Side-chain recognition between a minibinder and cytidine deaminase

Cytidine deaminase is an enzyme that converts cytidine to uridine. The site considered here consists mostly of loops, which present exposed backbone, several basic side chains and a hydrophobic stretch at the C-terminus.

The target sequence is: MIGVVERPEWDTYFFRMATLVATRSTCPSRAVGCVIVDMDTKHVLSTGYNGSPRGTAHCGKGCASRESGKSWEKCRAVHAELNAILNAAKNGVGTDGCRMYLTTTPCVFCSRTLINAGVKEVYAMAKYTHDDAIALLNEGGIHVKVISPVELTDLVRFV

The starting binder, a helical protein of 64 residues, is: DRDLIEVMYVLMITRPFSDDELRRIARIARRDPELLRRLARMVENGDDFDDIRDIARRALEENR

A model of the two together, with the target as the first chain:
Amino acid sequence: MIGVVERPEWDTYFFRMATLVATRSTCPSRAVGCVIVDMDTKHVLSTGYNGSPRGTAHCGKGCASRESGKSWEKCRAVHAELNAILNAAKNGVGTDGCRMYLTTTPCVFCSRTLINAGVKEVYAMAKYTHDDAIALLNEGGIHVKVISPVELTDLVRFV
Amino acid sequence: DRDLIEVMYVLMITRPFSDDELRRIARIARRDPELLRRLARMVENGDDFDDIRDIARRALEENR
């Protein structure tokens, strides 16, 4: 049924895009995708997925952080949200006032960067970092919305 | 079923499940309400996705 198309709402559209971006992740443990959007124009400002820094080895078939008892200093990956901001910066694109669509909520470490990058809103499909990161984002003036995939059921086709 | 959809989304973004494995996990969870409730509670709490994945992996192995 290639010709059957229903025009998605904006949140569904951007979450589909973030989920697709996540498929490029080189992390053997977890695929995270990020899309940064200008909500006035609905243009995508940047995308990013988690993975090892450009020009360095991929993590291979295992996760050094997980294999070492979840020692985060062993993790080689740059998070999706940071990569999206860095990709924007490399292209001369500002992120002040933007909305960020993520497959999962950011961790506390990334949340500090999102505040200083001028991110205004974070929309996510799942919690990862518990309430501590959300609390920090809120303190920094970032509106966080966790949207249940039930509301966007076409993202989960196995049910 | 809200619980199943929310659990399956997390498992979909947690590696290394194939599409076939995801379909099998969904079938197992439909037949095992205690497993589904456990996984759904972990997702709601924002628990470590590695732990959620490992439980789902074990369920696949036990229901081969």
């Amino acid at each position: 049924m290639i010709g059957v198309v229903e025009r998605p709402e904006w949140d569904t559209y951007f979450f589909r895009m973030a989920t697709l971006v996540a498929t490029r992740s080189t992390c053997p443990s977890r695929a995270v995708g990020c899309v940064i959007v200008d909500m006035d124009t609905k243009h995508v400002l940047s995308t990013g997925y988690n993975g090892s820094p450009r020009g360095t080895a991929h993590c291979g078939k295992g996760c050094a952080s997980r294999e070492s008892g979840k020692s985060w200093e062993k993790c080689r990956a740059v998070h999706a949200e940071l990569n999206a901001i860095l990709n924007a910066a490399k292209n001369g694109v500002g992120t002040d006032g933007c909305r960020m669509y993520l497959t999962t909520t950011p961790c506390v470490f990334c949340s500090r960067t999102l505040i200083n990058a001028g991110v205004k809103e974070v929309y996510a499909m799942a919690k990862y970092t518990h309430d501590d990161a959300i609390a920090l984002l809120n303190e920094g003036g970032i509106h966080v919305k966790v949207i249940s995939p039930v509301e966007l059921t076409d993202l989960v086709r196995f049910v | 079923d809200r619980d199943l959809i929310e659990v399956m989304y997390v498992l979909m973004i947690t590696r290394p499940f194939s599409d076939d494995e995801l379909r099998r996990i969904a079938r197992i969870a439909r037949r095992d309400p205690e497993l589904l409730r456990r996984l759904a509670r972990m997702v709601e709490n924002g628990d470590d996705f590695d732990d959620i994945r490992d439980i789902a992996r074990r369920a696949l192995e036990e229901n081969r």

Every structure and effect described here comes from computational prediction, not measurement. At the outset, the binder's first helix runs from target Pro149 and Val150 to the target's Ser25–Ala31 loop. Its second helix covers target Phe158, and its fourth faces target Arg30, Arg66 and Lys70. Each trial mutates the reference, meaning the best binder so far.

Trial 1 makes Met12→Gln and Thr14→Ile in the first helix, where methionine rests on target Phe158 and threonine grazes Ser29. The pair is predicted to improve binding and becomes the reference. Gln12 hydrogen-bonds to the backbone of target Leu155 and Arg157, while Ile14 makes only light contact. Binder Tyr9 and Arg30 also gain bonds to the target backbone. Satisfying exposed peptide groups plausibly helps, although neither mutation is tested alone.

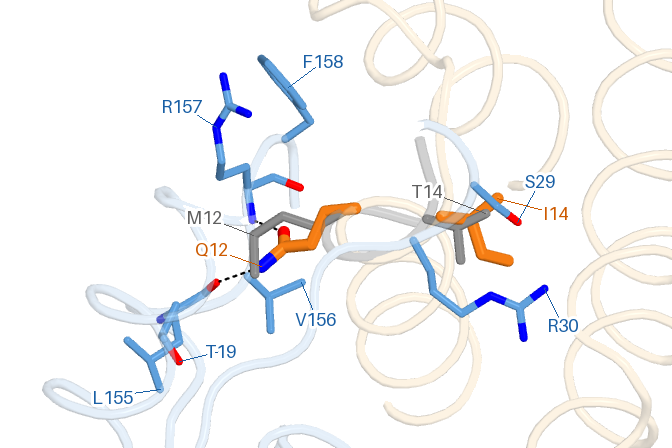
Met12→Gln and Thr14→Ile near target Ser29, Leu155, Arg157 and Phe158, with old side chains gray, new ones orange and target residues blue. Here and below, any dashes link polar atoms that lie close in one sampled model; a bond that most other predictions lack is treated as absent in the text.

Trial 2 combines Gly46→Trp, in a loop skirting target Lys127–His130, with Asp50→Val, which replaces a fourth-helix salt bridge partner of target Arg30. The predicted effect is severely damaging, and no reliable pose emerges. The loop may lack room for an indole, and valine cannot pair with a charge.

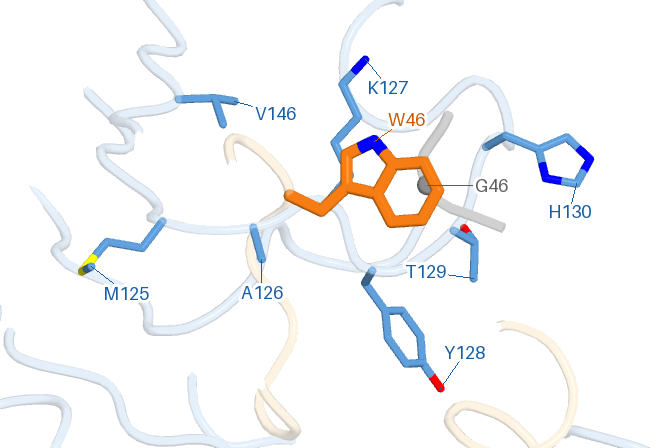
Gly46→Trp laid onto the earlier pose, beside target Lys127–His130.

Trial 3 introduces Ile5→Glu and Ala26→Tyr. The first-helix isoleucine nestles among target Pro149, Val150, Thr153, Val156 and Val159, and the second-helix alanine brushes Phe158. Together they are predicted to impair binding. Glu5 retains only Val150 and Val159, while Tyr26 reaches Val159. A carboxylate is probably a poor match for this largely nonpolar patch.

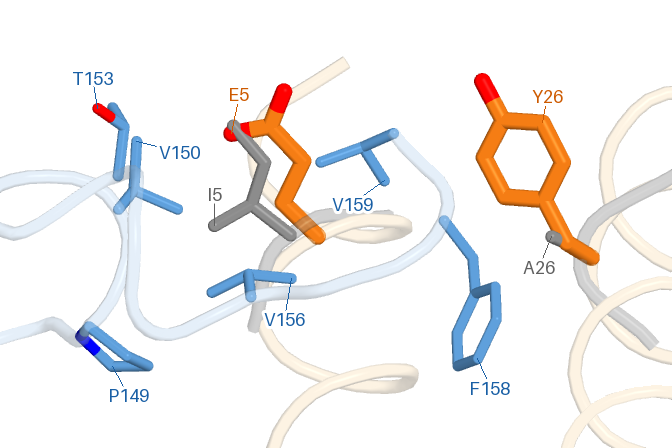
Ile5→Glu and Ala26→Tyr with target Pro149, Val150, Phe158 and Val159.

In trial 4, Asn45→Tyr ends the third helix and Asp48→Gln lies in the following loop. Both original residues lightly touch target His130, the asparagine also Lys127. The change is predicted to be damaging. The pose is uncertain, and such slight contacts do not explain the loss.

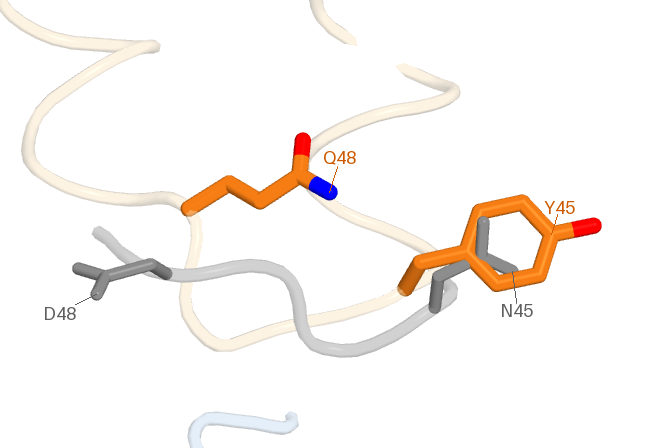
The binder mutations Asn45→Tyr and Asp48→Gln.

Trial 5 pairs Met8→Glu with Asp47→Glu. The first-helix methionine lies against target Val159, and the loop aspartate hydrogen-bonds to target His130. Binding is predicted to be greatly impaired, with no dependable placement. Charge beside the valine, or an acid too long for the histidine, could be responsible.

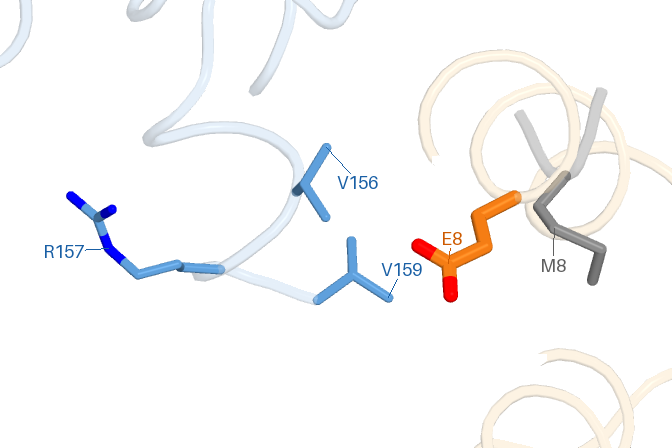
Met8→Glu near target Val156, Arg157 and Val159.

Trial 6 tests Tyr9→Trp and Gln12→Ala. The tyrosine bonds to the backbone of target Thr103 amid Met125, Ala126, Pro149 and Val156, and the glutamine bonds to that of Leu155 and Arg157. This combination is predicted to be damaging and leaves the pose unresolved. Losing both the hydroxyl and the amide probably costs those hydrogen bonds.

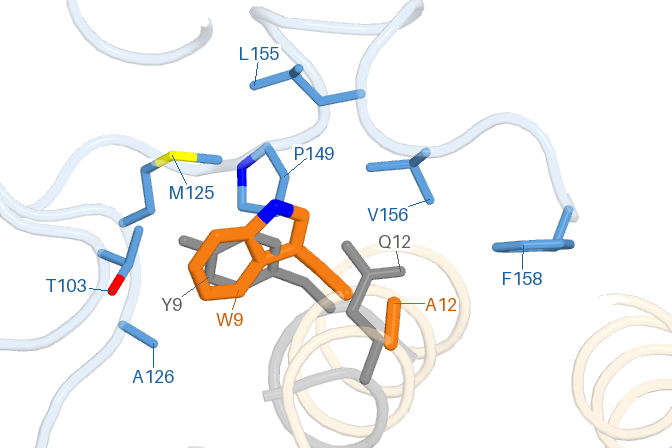
Tyr9→Trp and Gln12→Ala with target Thr103, Met125, Pro149 and Leu155.

Trial 7 alters both ends of the first helix with Arg2→Pro and Arg15→Pro. Arg2 leans on target Val150, while Arg15 lies along the target loop and hydrogen-bonds to the backbone of Ser25 and Cys27. The prolines are predicted to impair binding. Pro2 scarcely reaches Val150, and Pro15 meets target Pro28–Arg30 without hydrogen bonds. Proline's lack of any donor is a likely cause.

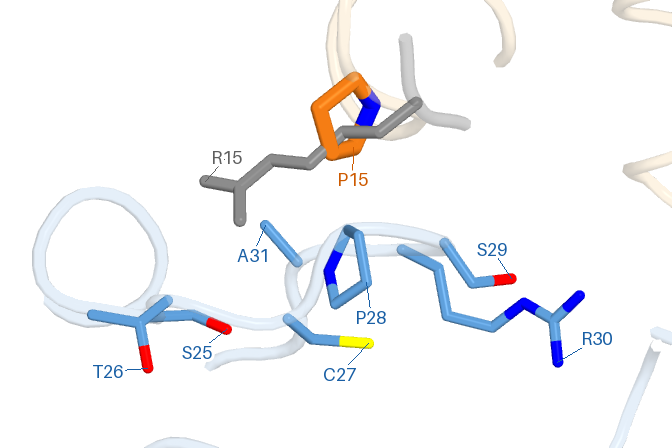
Arg15→Pro beside the target's Ser25–Ala31 loop.

Trial 8 makes Glu6→Ile and Asp50→Asn. The first-helix glutamate bonds to target Ser148 and touches Pro149, and the aspartate pairs with target Arg30. Both mutations are predicted to be tolerated, without displacing the reference. Ile6 still touches Pro149 and Asn50 lies against target Arg66, so the lost hydrogen bond and salt bridge appear dispensable. This points suspicion toward the tryptophan in trial 2.

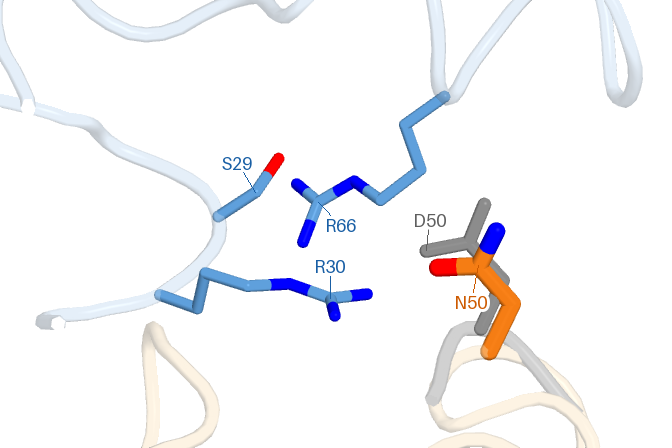
Asp50→Asn with target Ser29, Arg30 and Arg66.

Trial 9 brings in Arg15→Phe and Gly46→Tyr, replacing the arginine bonded to target Ser25 and Cys27 and the glycine beside target Lys127–His130. Impaired binding is predicted. Phe15 hardly engages its loop. Tyr46 contacts target Arg30 and Tyr128, but binder Asp50 loses its salt bridge and the backbone of binder Glu44 loses a bond to target Lys127. The added aromatic contact apparently cannot repay the polar losses.

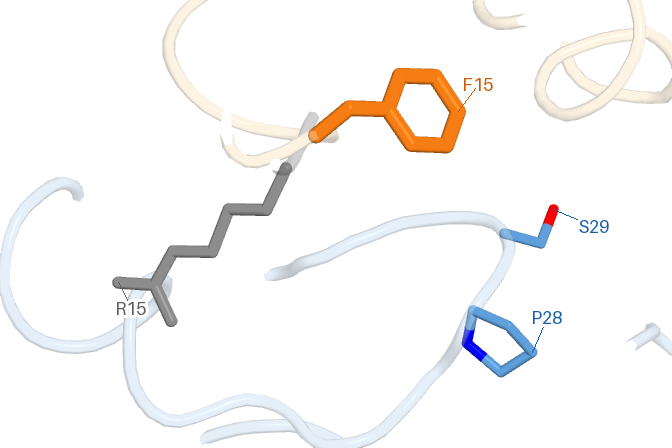
Arg15→Phe near target Pro28 and Ser29, with the old binder laid onto the new pose.

Trial 10 shortens two third-helix residues through Val43→Ala and Glu44→Gly. The valine has no lasting target contact, and the glutamate's backbone bonds to target Lys127. The result is predicted to be highly damaging, and the binder cannot be placed with confidence. Less internal packing and a flexible glycine may loosen the helix that positions the next loop.

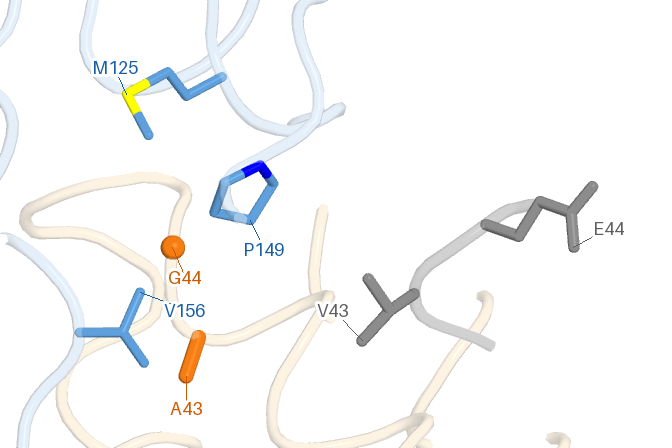
Val43→Ala and Glu44→Gly laid onto the earlier pose, with target Met125, Pro149 and Val156.

In trial 11 the mutations are Leu4→Ile, at a first-helix contact with target Val159, and Phe49→Asp, at a fourth-helix ring lying on target Arg30, Thr104 and Tyr128. Predicted binding is essentially unchanged, and the reference stays. Ile4 only skims Val159, but Asp49 forms salt bridges with target Arg30 and Arg66, and binder Asp48 gains one with Lys70. On this basic surface, charge pairing seems able to replace aromatic packing.

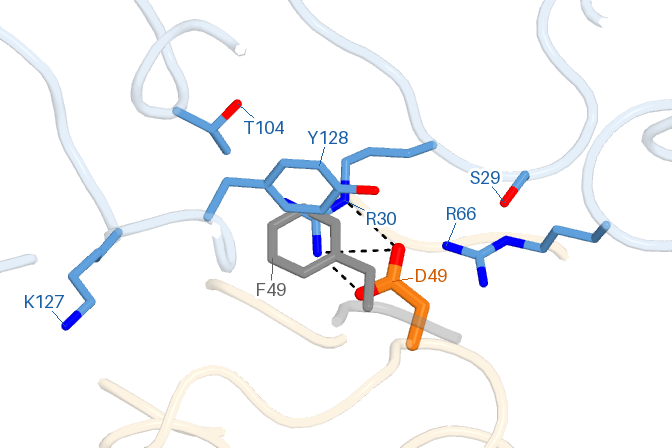
Phe49→Asp among target Arg30, Arg66, Thr104 and Tyr128.

Trial 12 applies Tyr9→Leu and Arg15→Tyr to residues that bond to the target backbone, the first at Thr103 and the second at Ser25 and Cys27. The pair is predicted to be damaging and yields no trustworthy pose. Leucine has no hydroxyl, and a phenol presumably cannot imitate the multiple donors of a guanidinium group.

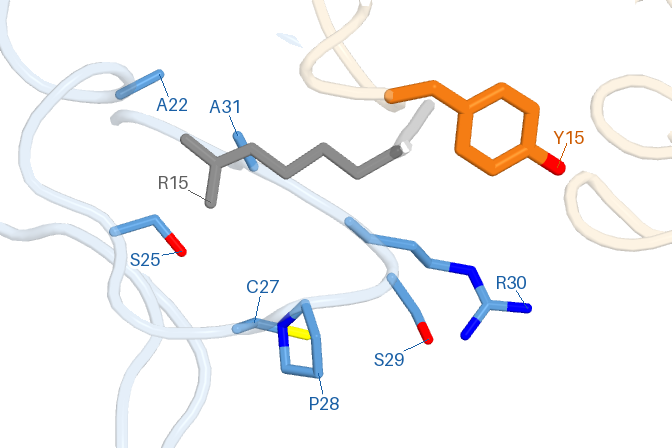
Arg15→Tyr with target Ser25, Cys27, Pro28 and Ser29.

Trial 13 joins Ala26→Ser, at the edge of target Phe158, with Arg64→Gln at the binder's C-terminus, which has no persistent target contact. The combination is predicted to be advantageous and is carried forward. Ser26 presses against Phe158 and bonds to its backbone, as binder Arg30 gives up its own bond there. Gln64 stays clear of the target, making the small hydroxyl the likelier contributor, though it is not isolated.

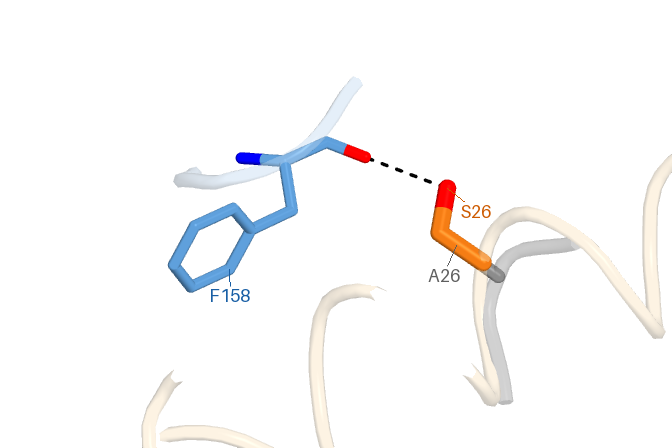
Ala26→Ser beside target Phe158.

Trial 14 tries Arg15→Gln, at the arginine bonded to target Ser25 and Cys27, with Asp48→Phe, at a faint contact with target Lys70. These mutations are predicted to impair binding. Gln15 keeps a main-chain bond to target Ser29 but neither side-chain bond, and Phe48 finds no steady partner. Glutamine, shorter and neutral, may be unable to reach the same carbonyls.

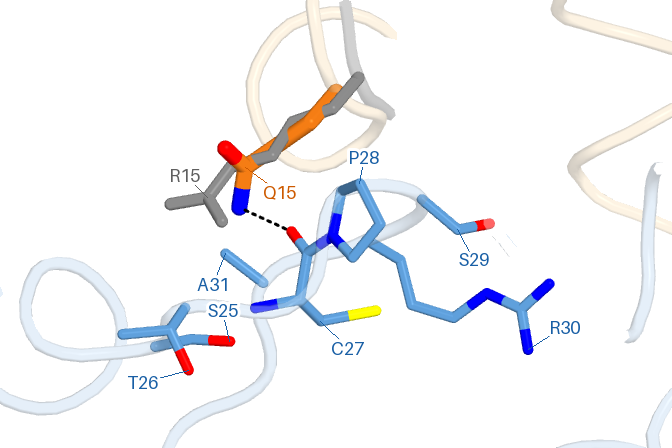
Arg15→Gln along target Ser25–Ala31.

Trial 15 makes Leu4→Ser and Gly46→His. In the current reference, the leucine just reaches target Val159, and the glycine forms main-chain hydrogen bonds with target Thr129 and His130. The prediction is strongly damaging. Ser4 remains marginal, while His46 rests on target Lys127 with both bonds gone, as is the bond from binder Glu44. A side chain here probably prevents the two backbones from approaching closely.

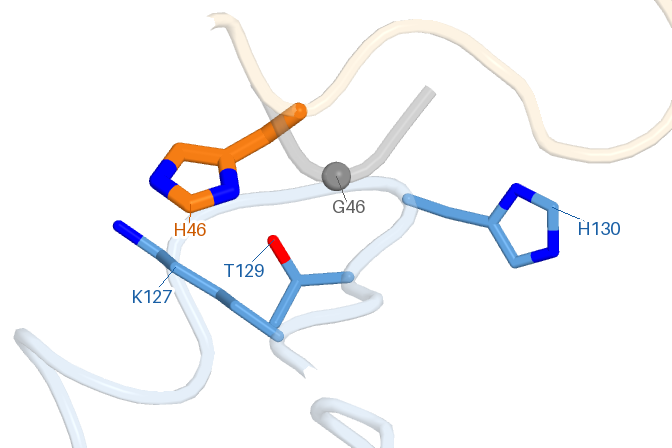
Gly46→His with target Lys127, Thr129 and His130.

Trial 16 changes two neighbors, Arg15→Leu and Pro16→Arg. The old arginine bonds to target Ser25 and Cys27, and the proline, in the loop just beyond, grazes target Pro28 and Arg66. Binding is predicted to improve, and this design becomes the reference. Leu15 makes little contact, but Arg16 bonds to the backbone of target Thr23, Ser25 and Cys27 and lies against Ala31. Binder Ile14 takes over a main-chain bond to Ala31 from Ile13. The target loop thus seems to favor an arginine that either position can supply, something the earlier replacements of Arg15 lack.

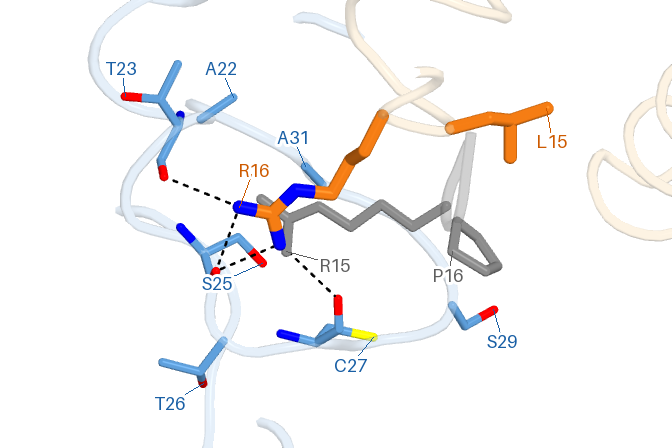
Arg15→Leu and Pro16→Arg with target Thr23, Ser25, Cys27 and Ala31.

Trial 17 couples Arg30→Tyr in the binder's second helix with Gly46→His. The arginine lightly touches target Phe158 and Val159, and the glycine pairs with the backbone of target Thr129. A large impairment of binding is predicted. Tyr30 makes no stable contact, and His46 again trades backbone pairing for contact with Lys127. The same result with two different companions implicates the histidine.

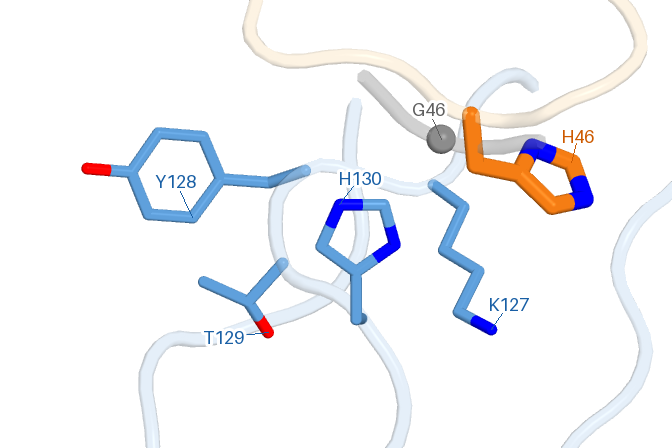
Gly46→His beside target Lys127–His130.

Trial 18 introduces Leu15→Gly, where leucine brushes target Ser29, and Phe49→Tyr, where the ring meets target Arg30, Thr104 and Tyr128. The pair is predicted to be very damaging. Tyr49 bonds to the backbone of target Lys127 but leaves Thr104, and binder Ile13 loses target Thr19 and Thr103. Glycine may fray the helix end, or the hydroxyl may displace the ring; the two cannot be separated.

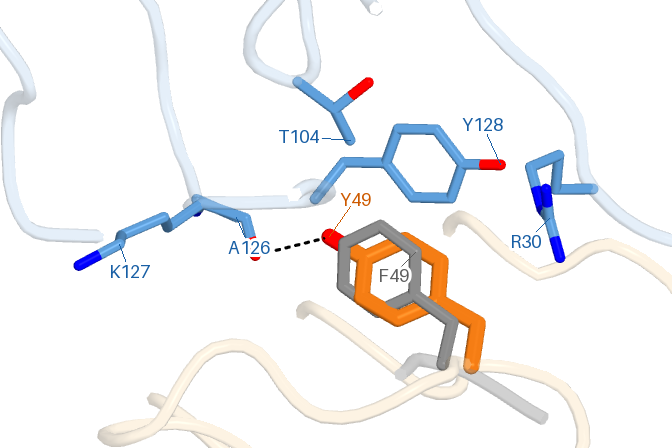
Phe49→Tyr with target Arg30, Thr104, Lys127 and Tyr128.

Trial 19 makes Glu6→Val and Glu44→Arg, at residues bonded to target Ser148 and Lys127 respectively. They are predicted to impair binding severely. The binder shifts, both new side chains settle on target Val150, and binder Ile5 loses Pro149 and Val159. Since isoleucine is tolerated at position 6 in trial 8, the charge reversal at 44 is the more plausible cause.

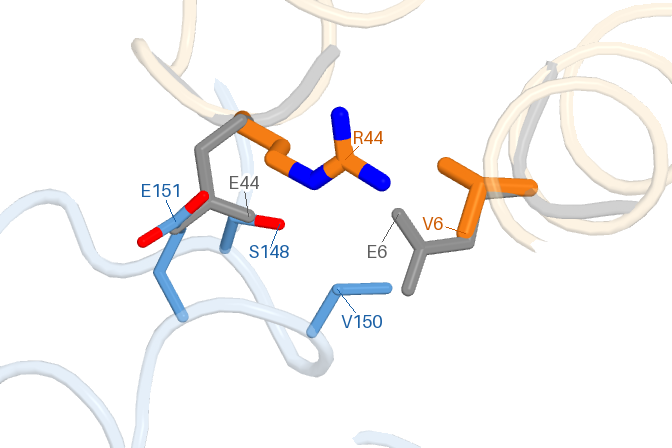
Glu6→Val and Glu44→Arg near target Ser148, Val150 and Glu151, with the old binder laid onto the new pose.

The best design overall is that of trial 16, which is predicted to bind far better than the starting binder. It carries Met12→Gln, Thr14→Ile, Arg15→Leu, Pro16→Arg, Ala26→Ser and Arg64→Gln.

Its sequence is: DRDLIEVMYVLQIILRFSDDELRRISRIARRDPELLRRLARMVENGDDFDDIRDIARRALEENQ

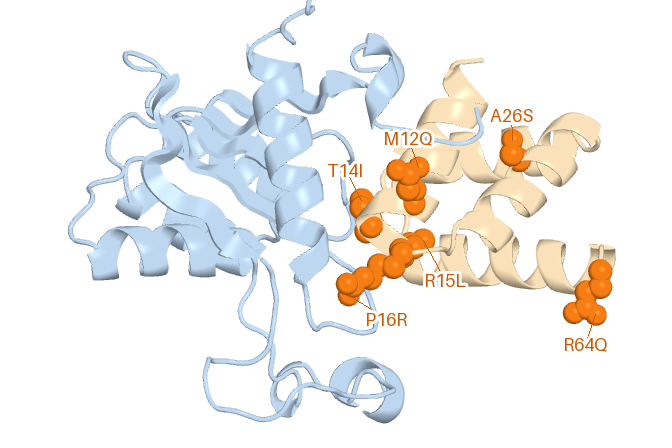
The final complex, with the target pale blue, the binder pale orange and side chains that differ from the start as orange spheres.

The predictions chiefly favor a binder that hydrogen-bonds to this target's exposed backbone. That means an arginine at binder position 16, or otherwise 15, for the loop around Ser25, with tyrosine at 9 for Thr103, glutamine at 12 for Leu155 and Arg157, and serine at 26 for Phe158. Glycine at 46 appears to allow close pairing with target Thr129. Nonpolar binder residues at 5, 8 and 22 cover the target's C-terminal stretch, while acids around 48 to 50 suit its basic patch, and position 49 accepts phenylalanine or aspartate.

Because the mutations come in pairs, individual liabilities remain inferences. The predictions disfavor bulk at binder position 46, acids at 5 or 8, glycine or arginine at 44, replacement of Tyr9, and leaving the target's Ser25 loop without an arginine.